The surface this antibody covers on the putative pre-16S rRNA nuclease of Streptococcus pneumoniae has two main parts. One is a loop with exposed hydrophobic side chains and backbone groups, lying near both ends of the protein chain. The other is a helical face that mixes nonpolar, polar and charged residues.

Target sequence: MRIMGLDVGSKTVGVAISDPLGFTAQGLEIIQINEEQGQFGFDRVKELVDTYKVERFVVGLPKNMNNTSGPRVEASQAYGAKLEEFFGLPVDYQDERLTTVAAERMLIEQADISRNKRKKVIDKLAAQLILQNYLDRKF

Starting antibody Fv: VH: EVQLVQSGAEVKKPGESLKISCKGSGYTFTDNNIGWVRQMPGKGLEWMGIIDPGSSVTRYSPSFQGQVTISADKSITTAYLQWSSLKASDTAMYYCARRAADRKYDYWGQGTLVTVSS VL: DIVMTQTPLSSPVTLGQPASISCRSSQSLLALLNGQRLSWLQQRPGQPPRLLIYDASNRASGVPDRFSGSGAGTDFTLKISRVEAEDVGVYYCMQVRELPFTFGGGTKVEIK

Modelled complex:
């Protein structure tokens, strides 16, 4: 079962992919986007969907720690709605509270990573953690 | 209630083929992986492999790769373990188990005793 | 492959007394989201394995609270606070951190 996990931001979309058994998530890439100019990276998402034969999407929901929804949750839901429209595939949502903190904690033991490289690794890892949490809870 | 019901005991000779079954019920069969576990007489448990019934993707323990075939027929909610040519060393109890959330092997079949002797 | 080492091999115990079983892994079983990917199984004589504990410390449904699991990383323990006659059998740890999944060698709990 190939499932794509997505960490949707205003400037990037982090992408993760499951193994075919739906057991583990792997960070795949960071797509550069421009939300203000309506550039959401769907052409690149299509290439990845076709390459990996993706059957389902999981989009992270960056809820506030008190379980309320802000503008980023709405943006993520809008992105998910477009994924469903464009690909005709199911889209599930995963609460991503603390996944960025967990990603940073996992990188603490990797000294000497520059701030810019750490940000890129964290963004891929966030997508990976979103998808992994979904896989662990669903299956 | 979730159940895994395995086919009955088998007595075979070396060189014969065999296919044993594991029928799942009480859940959506394609939602969960099915694993196979061997227990040789008086010995511990050995993980043989796993299948996703929805996609038919399999993974084998290196010790069993090329020795057995794991398959599933989702239309009848059944997983299979099969040998093309049995050996006396295949004499064992074989269990199927469901992998669920949090990587739990929460339900196990009752086991299928396979005896291979001349 | 992750090697699972289980001790003791045999644990004879007086009814009502505690039993403690150790399991060590050759690699950390910590998952990305703080799960400890270690399960404990019970196999009573003549029966299939039964899940007791998942994620090192969570009791499966229907498992009595006299069973408890603890540990992290590479060191794990199953405890039975007061052994009952029905607890006789073989106990296995199983890592589910990465394929191929692997079992400990088993610990036989018996009444002396």
């Amino acid at each position: 079962m190939r499932i794509m996990g997505l960490d949707v931001g205003s400037k990037t979309v982090g992408v993760a992919i499951s193994d075919p058994l739906g057991f583990t998530a792997q960070g795949l890439e960071i797509i550069q986007i421009n939300e203000e100019q309506g550039q959401f990276g769907f052409d690149r998402v299509k290439e990845l969907v076709d390459t990996y034969k993706v059957e389902r999407f999981v989009v992270g929901l960056p809820k506030n720690m008190n379980n309320t929804s802000g503008p980023r949750v709405e943006a993520s839901q809008a992105y998910g709605a477009k994924l469903e429209e464009f690909f005709g595939l199911p889209v599930d949502y995963q609460d991503e509270r603390l996944t960025t903190v967990a990603a940073e904690r996992m990188l603490i033991e990797q000294a000497d990573i520059s701030r810019n490289k750490r940000k890129k690794v964290i963004d891929k890892l966030a997508a990976q953690l979103i998808l992994q949490n979904y896989l662990d809870r669903k299956f | 209630e979730v159940q895994l019901v395995q086919s009955g005991a088998e007595v075979k000779k070396p060189g014969e083929s065999l296919k044993i079954s594991c029928k799942g019920s009480g859940y959506t069969f394609t939602d969960n992986n099915i694993g196979w576990v061997r227990q040789m007489p008086g010995k511990g448990l050995e993980w043989m492999g796993i299948i996703d019934p929805g996609s038919s993707v399999t993974r084998y323990s290196p010790s069993f790769q090329g020795q057995v075939t794991i398959s599933a027929d989702k239309s009848i909610t059944t997983a299979y373990l099969q040998w093309s040519s049995l050996k006396a060393s295949d004499t064992a109890m074989y269990y199927c188990a469901r992998r669920a959330a949090d990587r739990k092997y929460d339900y196990w079949g009752q086991g299928t005793l396979v005896t291979v002797s001349s | 492959d992750i090697v699972m080492t289980q001790t003791p091999l045999s644990s004879p115990v007086t009814l009502g007394q505690p039993a403690s079983i150790s399991c060590r892994s050759s690699q950390s079983l910590l998952a990305l989201l703080n799960g400890q990917r270690l399960s404990w199984l019970q196999q009573r004589p003549g029966q299939p394995p039964r899940l007791l504990i998942y994620d090192a410390s969570n009791r499966a449904s229907g498992v009595p609270d006299r069973f408890s699991g603890s540990g992290a990383g590479t060191d794990f323990t199953l405890k039975i606070s007061r052994v009952e006659a029905e607890d006789v059998g073989v106990y296995y740890c199983m890592q589910v951190r990465e394929l191929p999944f692997t079992f400990g060698g088993g610990t036989k709990v018996e009444i002396k």

All structures and outcomes here are computed predictions, not measurements. Numbering runs sequentially along each chain, and antibody residues are always marked heavy or light.

In the starting model, heavy Val57 and heavy Arg59 rest against target Leu21, while heavy Arg99, light Leu99 and light Phe101 gather around target Phe23. On the helical face, light Leu32 and light Leu33 meet target Leu129, and light Arg37 forms a salt bridge with target Asp136. Each design is compared with the reference, the best design so far, which is initially this starting antibody.

With light N34V, the antibody is predicted to bind much more weakly. Light Asn34, in CDR-L1, only grazes target Arg105, and the variant cannot be placed reliably on the target. So faint a contact does not explain the loss, though a β-branched valine may distort a loop shape that asparagine allows.

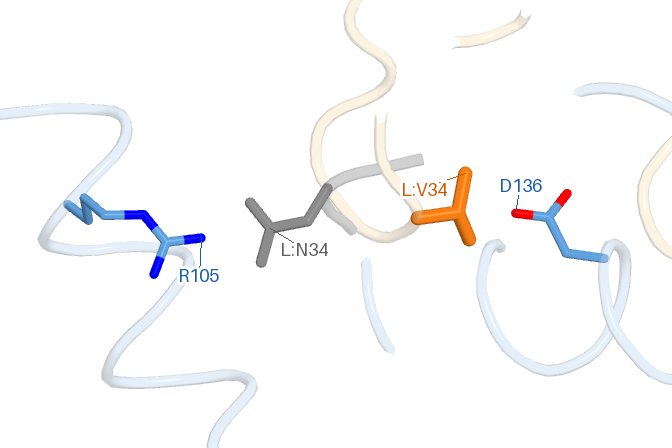
Light N34V laid onto the earlier design's pose, with the old side chain gray, the new one orange, and target Arg105 and Asp136 blue. Here and below, any dashes link polar atoms that lie close in one sampled model; the text goes by what most predictions agree on, which may be fewer bonds.

Heavy D52L makes the modelled interaction much weaker. Heavy Asp52, in CDR-H2, hydrogen-bonds to the backbone of target Met1, and the leucine variant has no dependable binding pose. Leucine's side chain cannot form that bond and presumably offers too little in exchange.

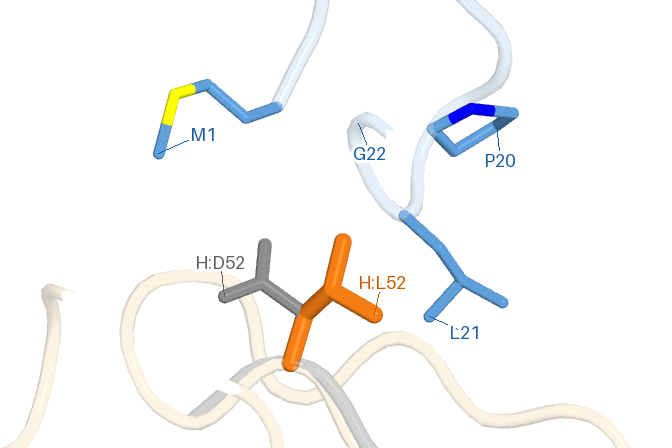
Heavy D52L laid onto the earlier design's pose, beside target Met1, Pro20, Leu21 and Gly22.

The design with light L33Y is predicted to bind far more weakly. Light Leu33 of CDR-L1 lies against target Leu129 and Asn133, whereas with tyrosine the arrangement of the complex becomes uncertain. A long, rigid aromatic side chain may fit this helical surface poorly.

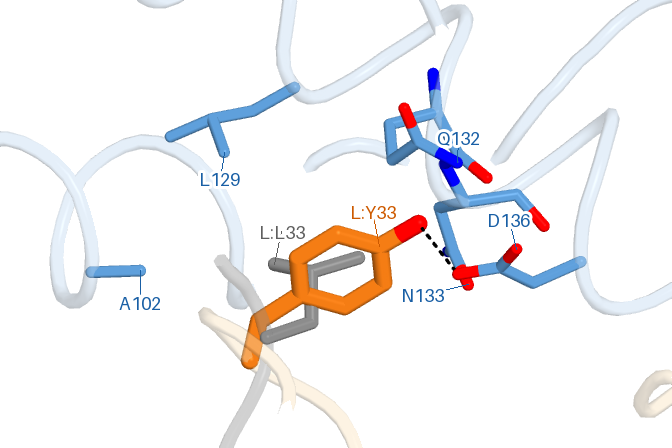
Light L33Y with target Ala102, Leu129, Gln132, Asn133 and Asp136.

Light G35R gives a design that is predicted to bind more tightly. Light Gly35, also in CDR-L1, has no lasting contact with the target, but arginine lies against target Asp136 and forms a salt bridge with it. A further positive charge beside this carboxylate probably accounts for the gain. Nearby, light Leu32 picks up target Gln132 and light Leu33 picks up target Thr99. This design becomes the reference.

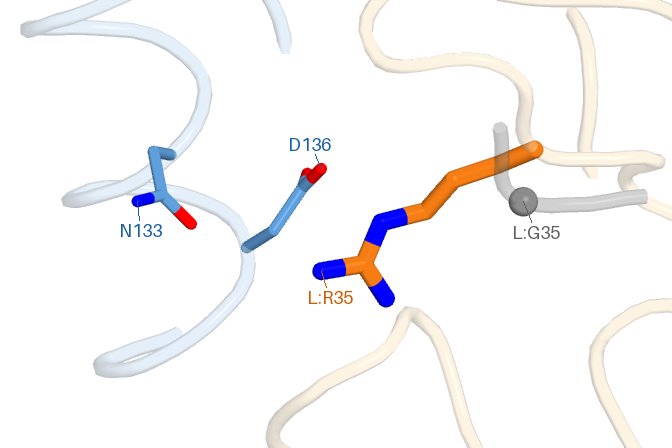
Light G35R with target Asn133 and Asp136.

The modelled interaction gets much weaker with heavy A101K. Heavy Ala101, in CDR-H3, sits against target Arg137, and the lysine variant finds no convincing pose. The likely difficulty is that a long, positive side chain replaces a methyl group right beside another positive charge.

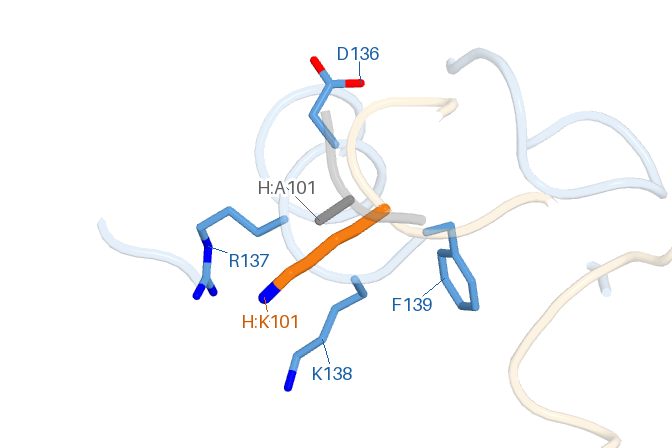
Heavy A101K with target Asp136, Arg137, Lys138 and Phe139.

Heavy N32D is predicted to bind much more weakly. Heavy Asn32, in CDR-H1, makes no consistent contact with the target, and the variant's placement is unreliable, so contacts offer no explanation. Aspartate has nearly the same shape as asparagine, which suggests that the new charge or the lost hydrogen-bond donor disturbs the antibody's own loops.

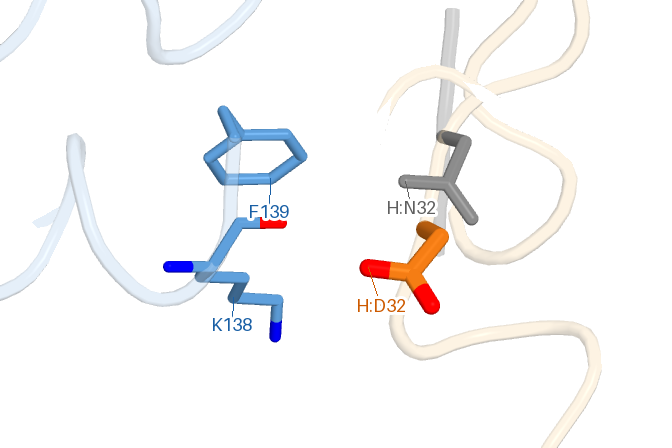
Heavy N32D with target Lys138 and Phe139.

After heavy S55V, the modelled interaction is far weaker. Heavy Ser55 in CDR-H2 brushes target Met1 and Pro20, and valine brushes target Met1 and Glu55. Across the interface, light Leu33 loses target Thr99. These small shifts hardly explain so large a drop, but a branched, nonpolar side chain may be ill suited to this edge of the site.

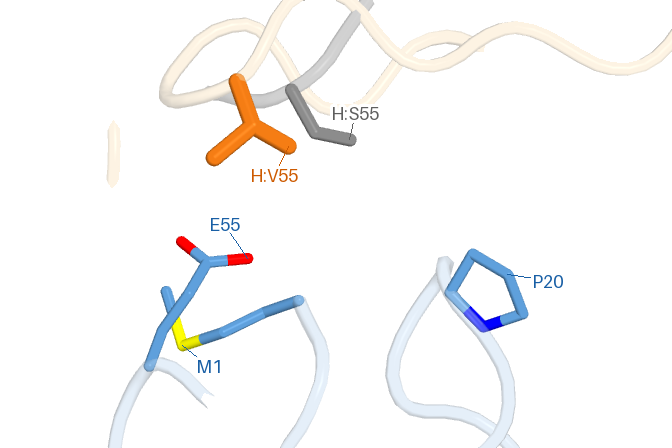
Heavy S55V with target Met1, Pro20 and Glu55.

With heavy D52W, the modelled interaction gets stronger. In the reference, heavy Asp52 only skims target Met1, Pro20 and Leu21. Tryptophan presses against these residues and reaches target Gly22 and Phe139 too. Heavy Ile50 also settles onto target Leu21, and heavy Ala101 gains a backbone-to-backbone hydrogen bond with target Phe139.

Since leucine fared badly here, albeit before light G35R was present, hydrophobicity alone seems insufficient. The broad indole ring probably spans a surface that leucine cannot. The new reference carries light G35R and heavy D52W.

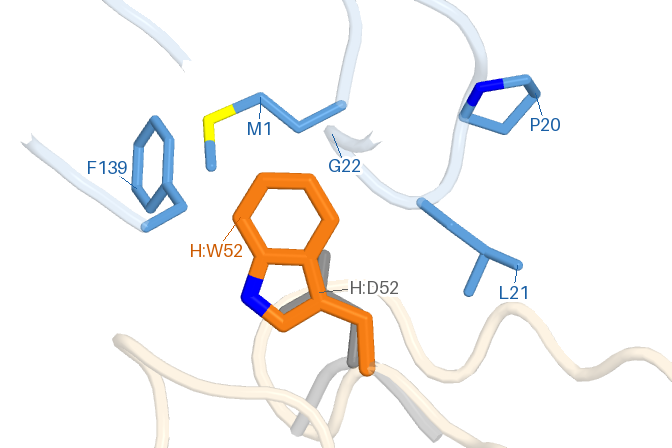
Heavy D52W with target Met1, Pro20, Leu21, Gly22 and Phe139.

Light L33F is predicted to bind much more weakly. Light Leu33 contacts target Leu129, Gln132 and Asn133, of which phenylalanine keeps only the last while reaching target Ala102. Heavy Arg103 gains a salt bridge to target Asp136, but light Leu32 leaves target Gln128, heavy Ile50 leaves target Leu21, and heavy Ala101 loses its bond to target Phe139. Taken with the tyrosine result, this points to the aromatic ring as the problem, with or without a hydroxyl.

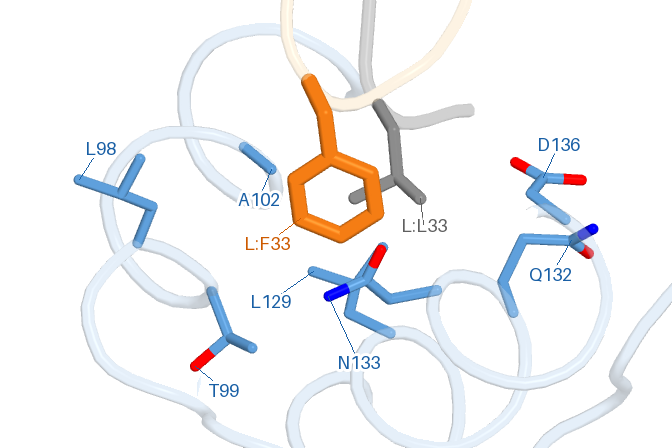
Light L33F with nearby target residues, including Ala102, Leu129, Gln132 and Asn133.

The replacement heavy N33W weakens the modelled interaction greatly. Heavy Asn33 of CDR-H1 hydrogen-bonds to the backbone of target Leu21, and no trustworthy pose emerges with tryptophan. The large ring probably removes that bond and crowds the loop. Even a hydrophobic stretch of target has polar backbone groups that benefit from a partner.

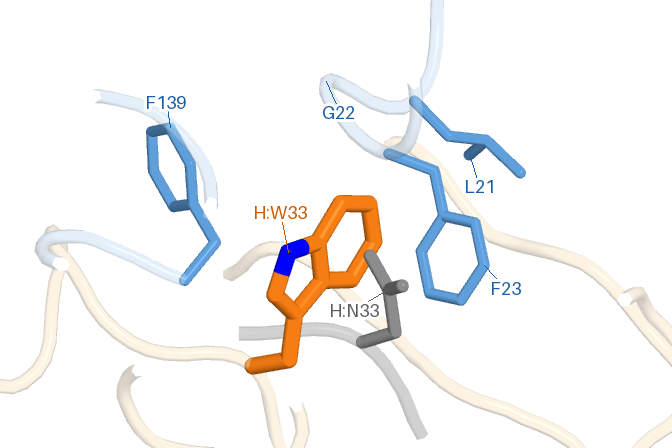
Heavy N33W with target Leu21, Gly22, Phe23 and Phe139.

Heavy D102W leaves predicted binding about the same. Heavy Asp102, in CDR-H3, bonds through its backbone to the backbone of target Asp136. Tryptophan preserves that hydrogen bond and adds packing against target Asp136 and Arg137, while light Arg35 gains a hydrogen bond to target Asn133. The backbone may be what matters here, since the added contacts bring no clear benefit. The replacement is not kept.

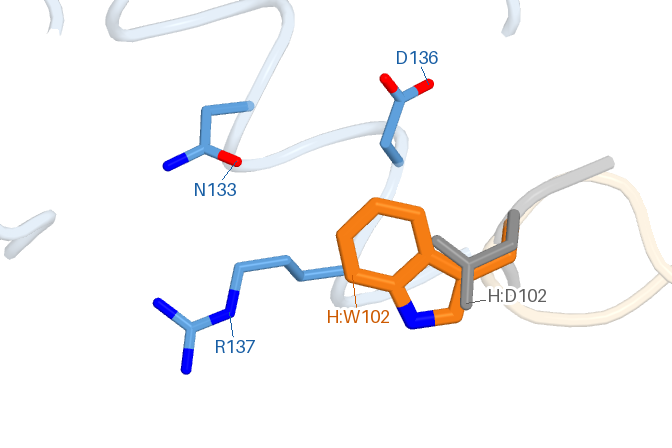
Heavy D102W with target Asn133, Asp136 and Arg137.

With light L99W, the modelled interaction is essentially unchanged. In the reference, light Leu99 of CDR-L3 only grazes target Leu21, and tryptophan finds no persistent contact. Elsewhere, heavy Asn33 meets target Phe23, heavy Ser55 meets target Met1, and heavy Arg99 hydrogen-bonds to the backbone of target Gly22. The position seems peripheral enough to tolerate extra bulk, and the reference keeps its leucine.

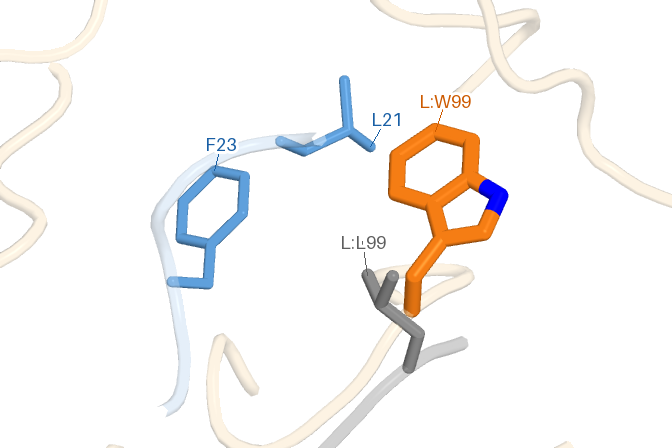
Light L99W with target Leu21 and Phe23.

The design carrying heavy I50A is predicted to bind far more weakly. Heavy Ile50, in CDR-H2, rests on target Leu21, a contact that alanine does not maintain. Heavy Trp52 also loses target Pro20, heavy Ala101 loses its bond to target Phe139, and light Arg35 no longer packs against target Asp136. Isoleucine's bulk may both cover the target leucine and support neighbouring side chains.

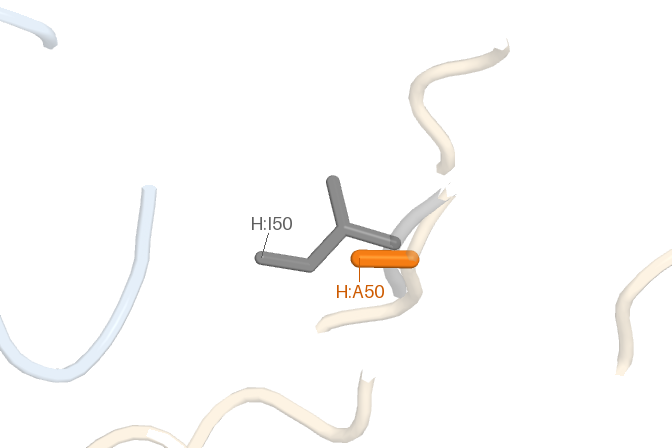
Heavy I50A, with the old binder laid onto the new pose and no target residue close enough to be drawn.

Heavy S55N is predicted to bind more tightly. Where heavy Ser55 merely brushes target Met1 and Pro20, asparagine forms a hydrogen bond to the backbone of target Pro20. Its amide reaches farther than serine's hydroxyl and offers polar chemistry that valine lacks, which plausibly explains the order of these residues. Although the bond between heavy Ala101 and target Phe139 disappears, this design becomes the reference, retaining light G35R and heavy D52W.

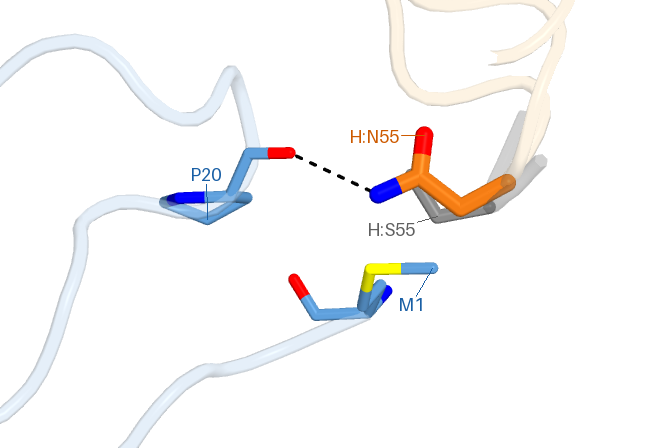
Heavy S55N with target Met1 and Pro20.

The modelled interaction becomes much weaker with heavy R103F. Heavy Arg103, in CDR-H3, both lies against target Phe23 and hydrogen-bonds to its backbone, whereas phenylalanine keeps only the packing. New contacts of heavy Ile50 with target Phe23, heavy Ala101 with target Arg137, and light Leu32 with target Met106 do not compensate. The hydrogen bond, and perhaps the positive charge, appears to be worth more.

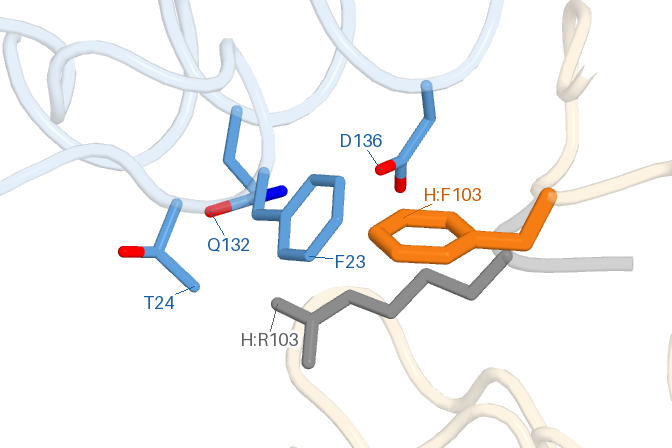
Heavy R103F with target Phe23, Thr24, Gln132 and Asp136.

Light F101Y yields a design predicted to bind much more weakly. Light Phe101, in CDR-L3, sits against target Phe23, but tyrosine scarcely reaches it. Heavy Ile50 loses target Leu21, while light Leu32 gains target Met106. The added hydroxyl may lack room or a polar partner and so push the ring out of place.

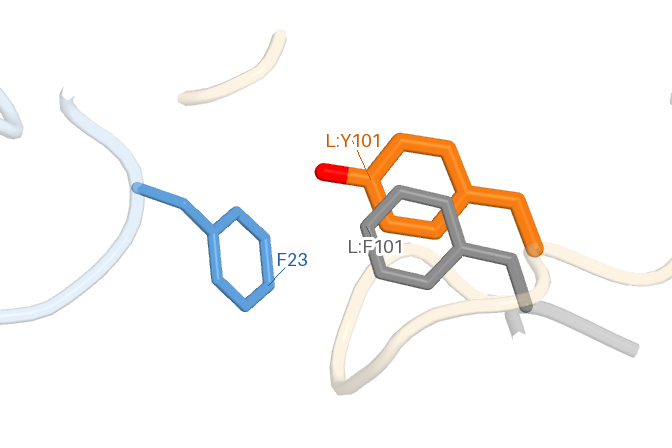
Light F101Y with target Phe23.

With light L32W, the modelled interaction gets far weaker. Light Leu32 of CDR-L1 nestles against target Gln128, Leu129 and Gln132, and the variant has no well-defined position on the target. Tryptophan is probably too large for the space along this helix.

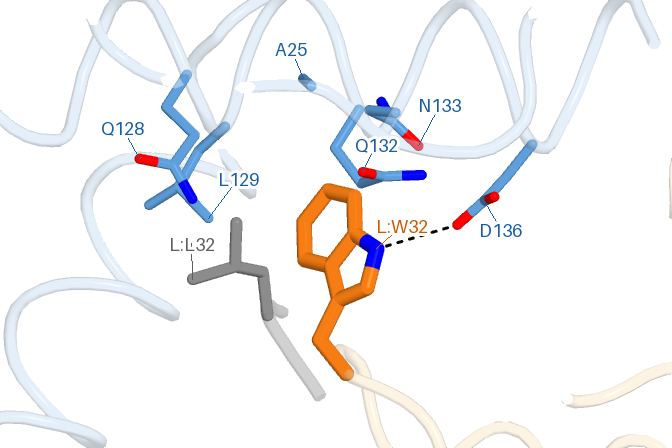
Light L32W with nearby target residues, including Ala25, Gln128, Leu129 and Gln132.

The best design overall combines heavy D52W/S55N with light G35R. It is predicted to bind much more tightly than the starting antibody, and its interface is modelled with confidence.

Final sequence: VH: EVQLVQSGAEVKKPGESLKISCKGSGYTFTDNNIGWVRQMPGKGLEWMGIIWPGNSVTRYSPSFQGQVTISADKSITTAYLQWSSLKASDTAMYYCARRAADRKYDYWGQGTLVTVSS VL: DIVMTQTPLSSPVTLGQPASISCRSSQSLLALLNRQRLSWLQQRPGQPPRLLIYDASNRASGVPDRFSGSGAGTDFTLKISRVEAEDVGVYYCMQVRELPFTFGGGTKVEIK

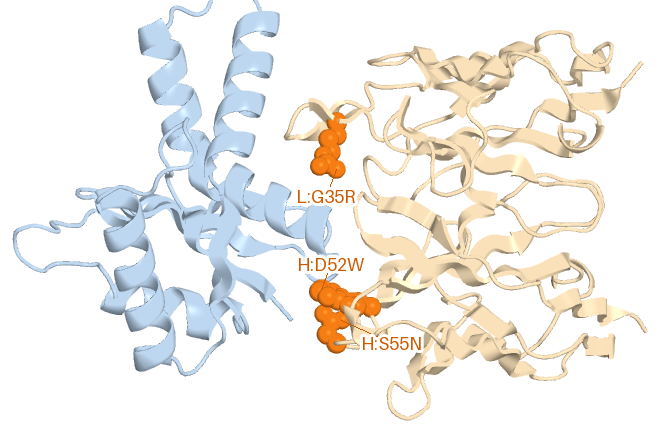
The whole final complex, with the target pale blue, the binder pale orange, and the side chains that differ from the start as orange spheres.

On the target loop from Pro20 to Phe23, the predictions favor hydrophobic cover combined with hydrogen bonds to the backbone. The cover comes from a broad aromatic ring at heavy 52, a bulky aliphatic side chain at heavy 50 and phenylalanine at light 101. The bonds come from asparagines at heavy 33 and 55 and arginine at heavy 103. Heavy Val57 and heavy Arg59 also lie on this loop, and heavy Arg99 bonds to the backbone of target Phe139, but no replacement tests them.

On the helical face, the predictions favor leucines at light 32 and 33 against target Leu129 and Gln132, with positive charge beside target Asp136 from light Arg35 and the untested light Arg37. Heavy 102 and light 99 accept tryptophan without clear gain.

The models argue against aromatic rings at light 32 and 33, lysine in place of the small heavy Ala101 beside target Arg137, leucine at heavy 52, alanine at heavy 50 and tyrosine at light 101. They also disfavor trading the polar side chains at heavy 33, 55 and 103 for hydrophobic ones. Light Asn34 and heavy Asn32 are best kept as well: they hardly touch the target, yet the replacement tried at each is predicted to weaken binding greatly.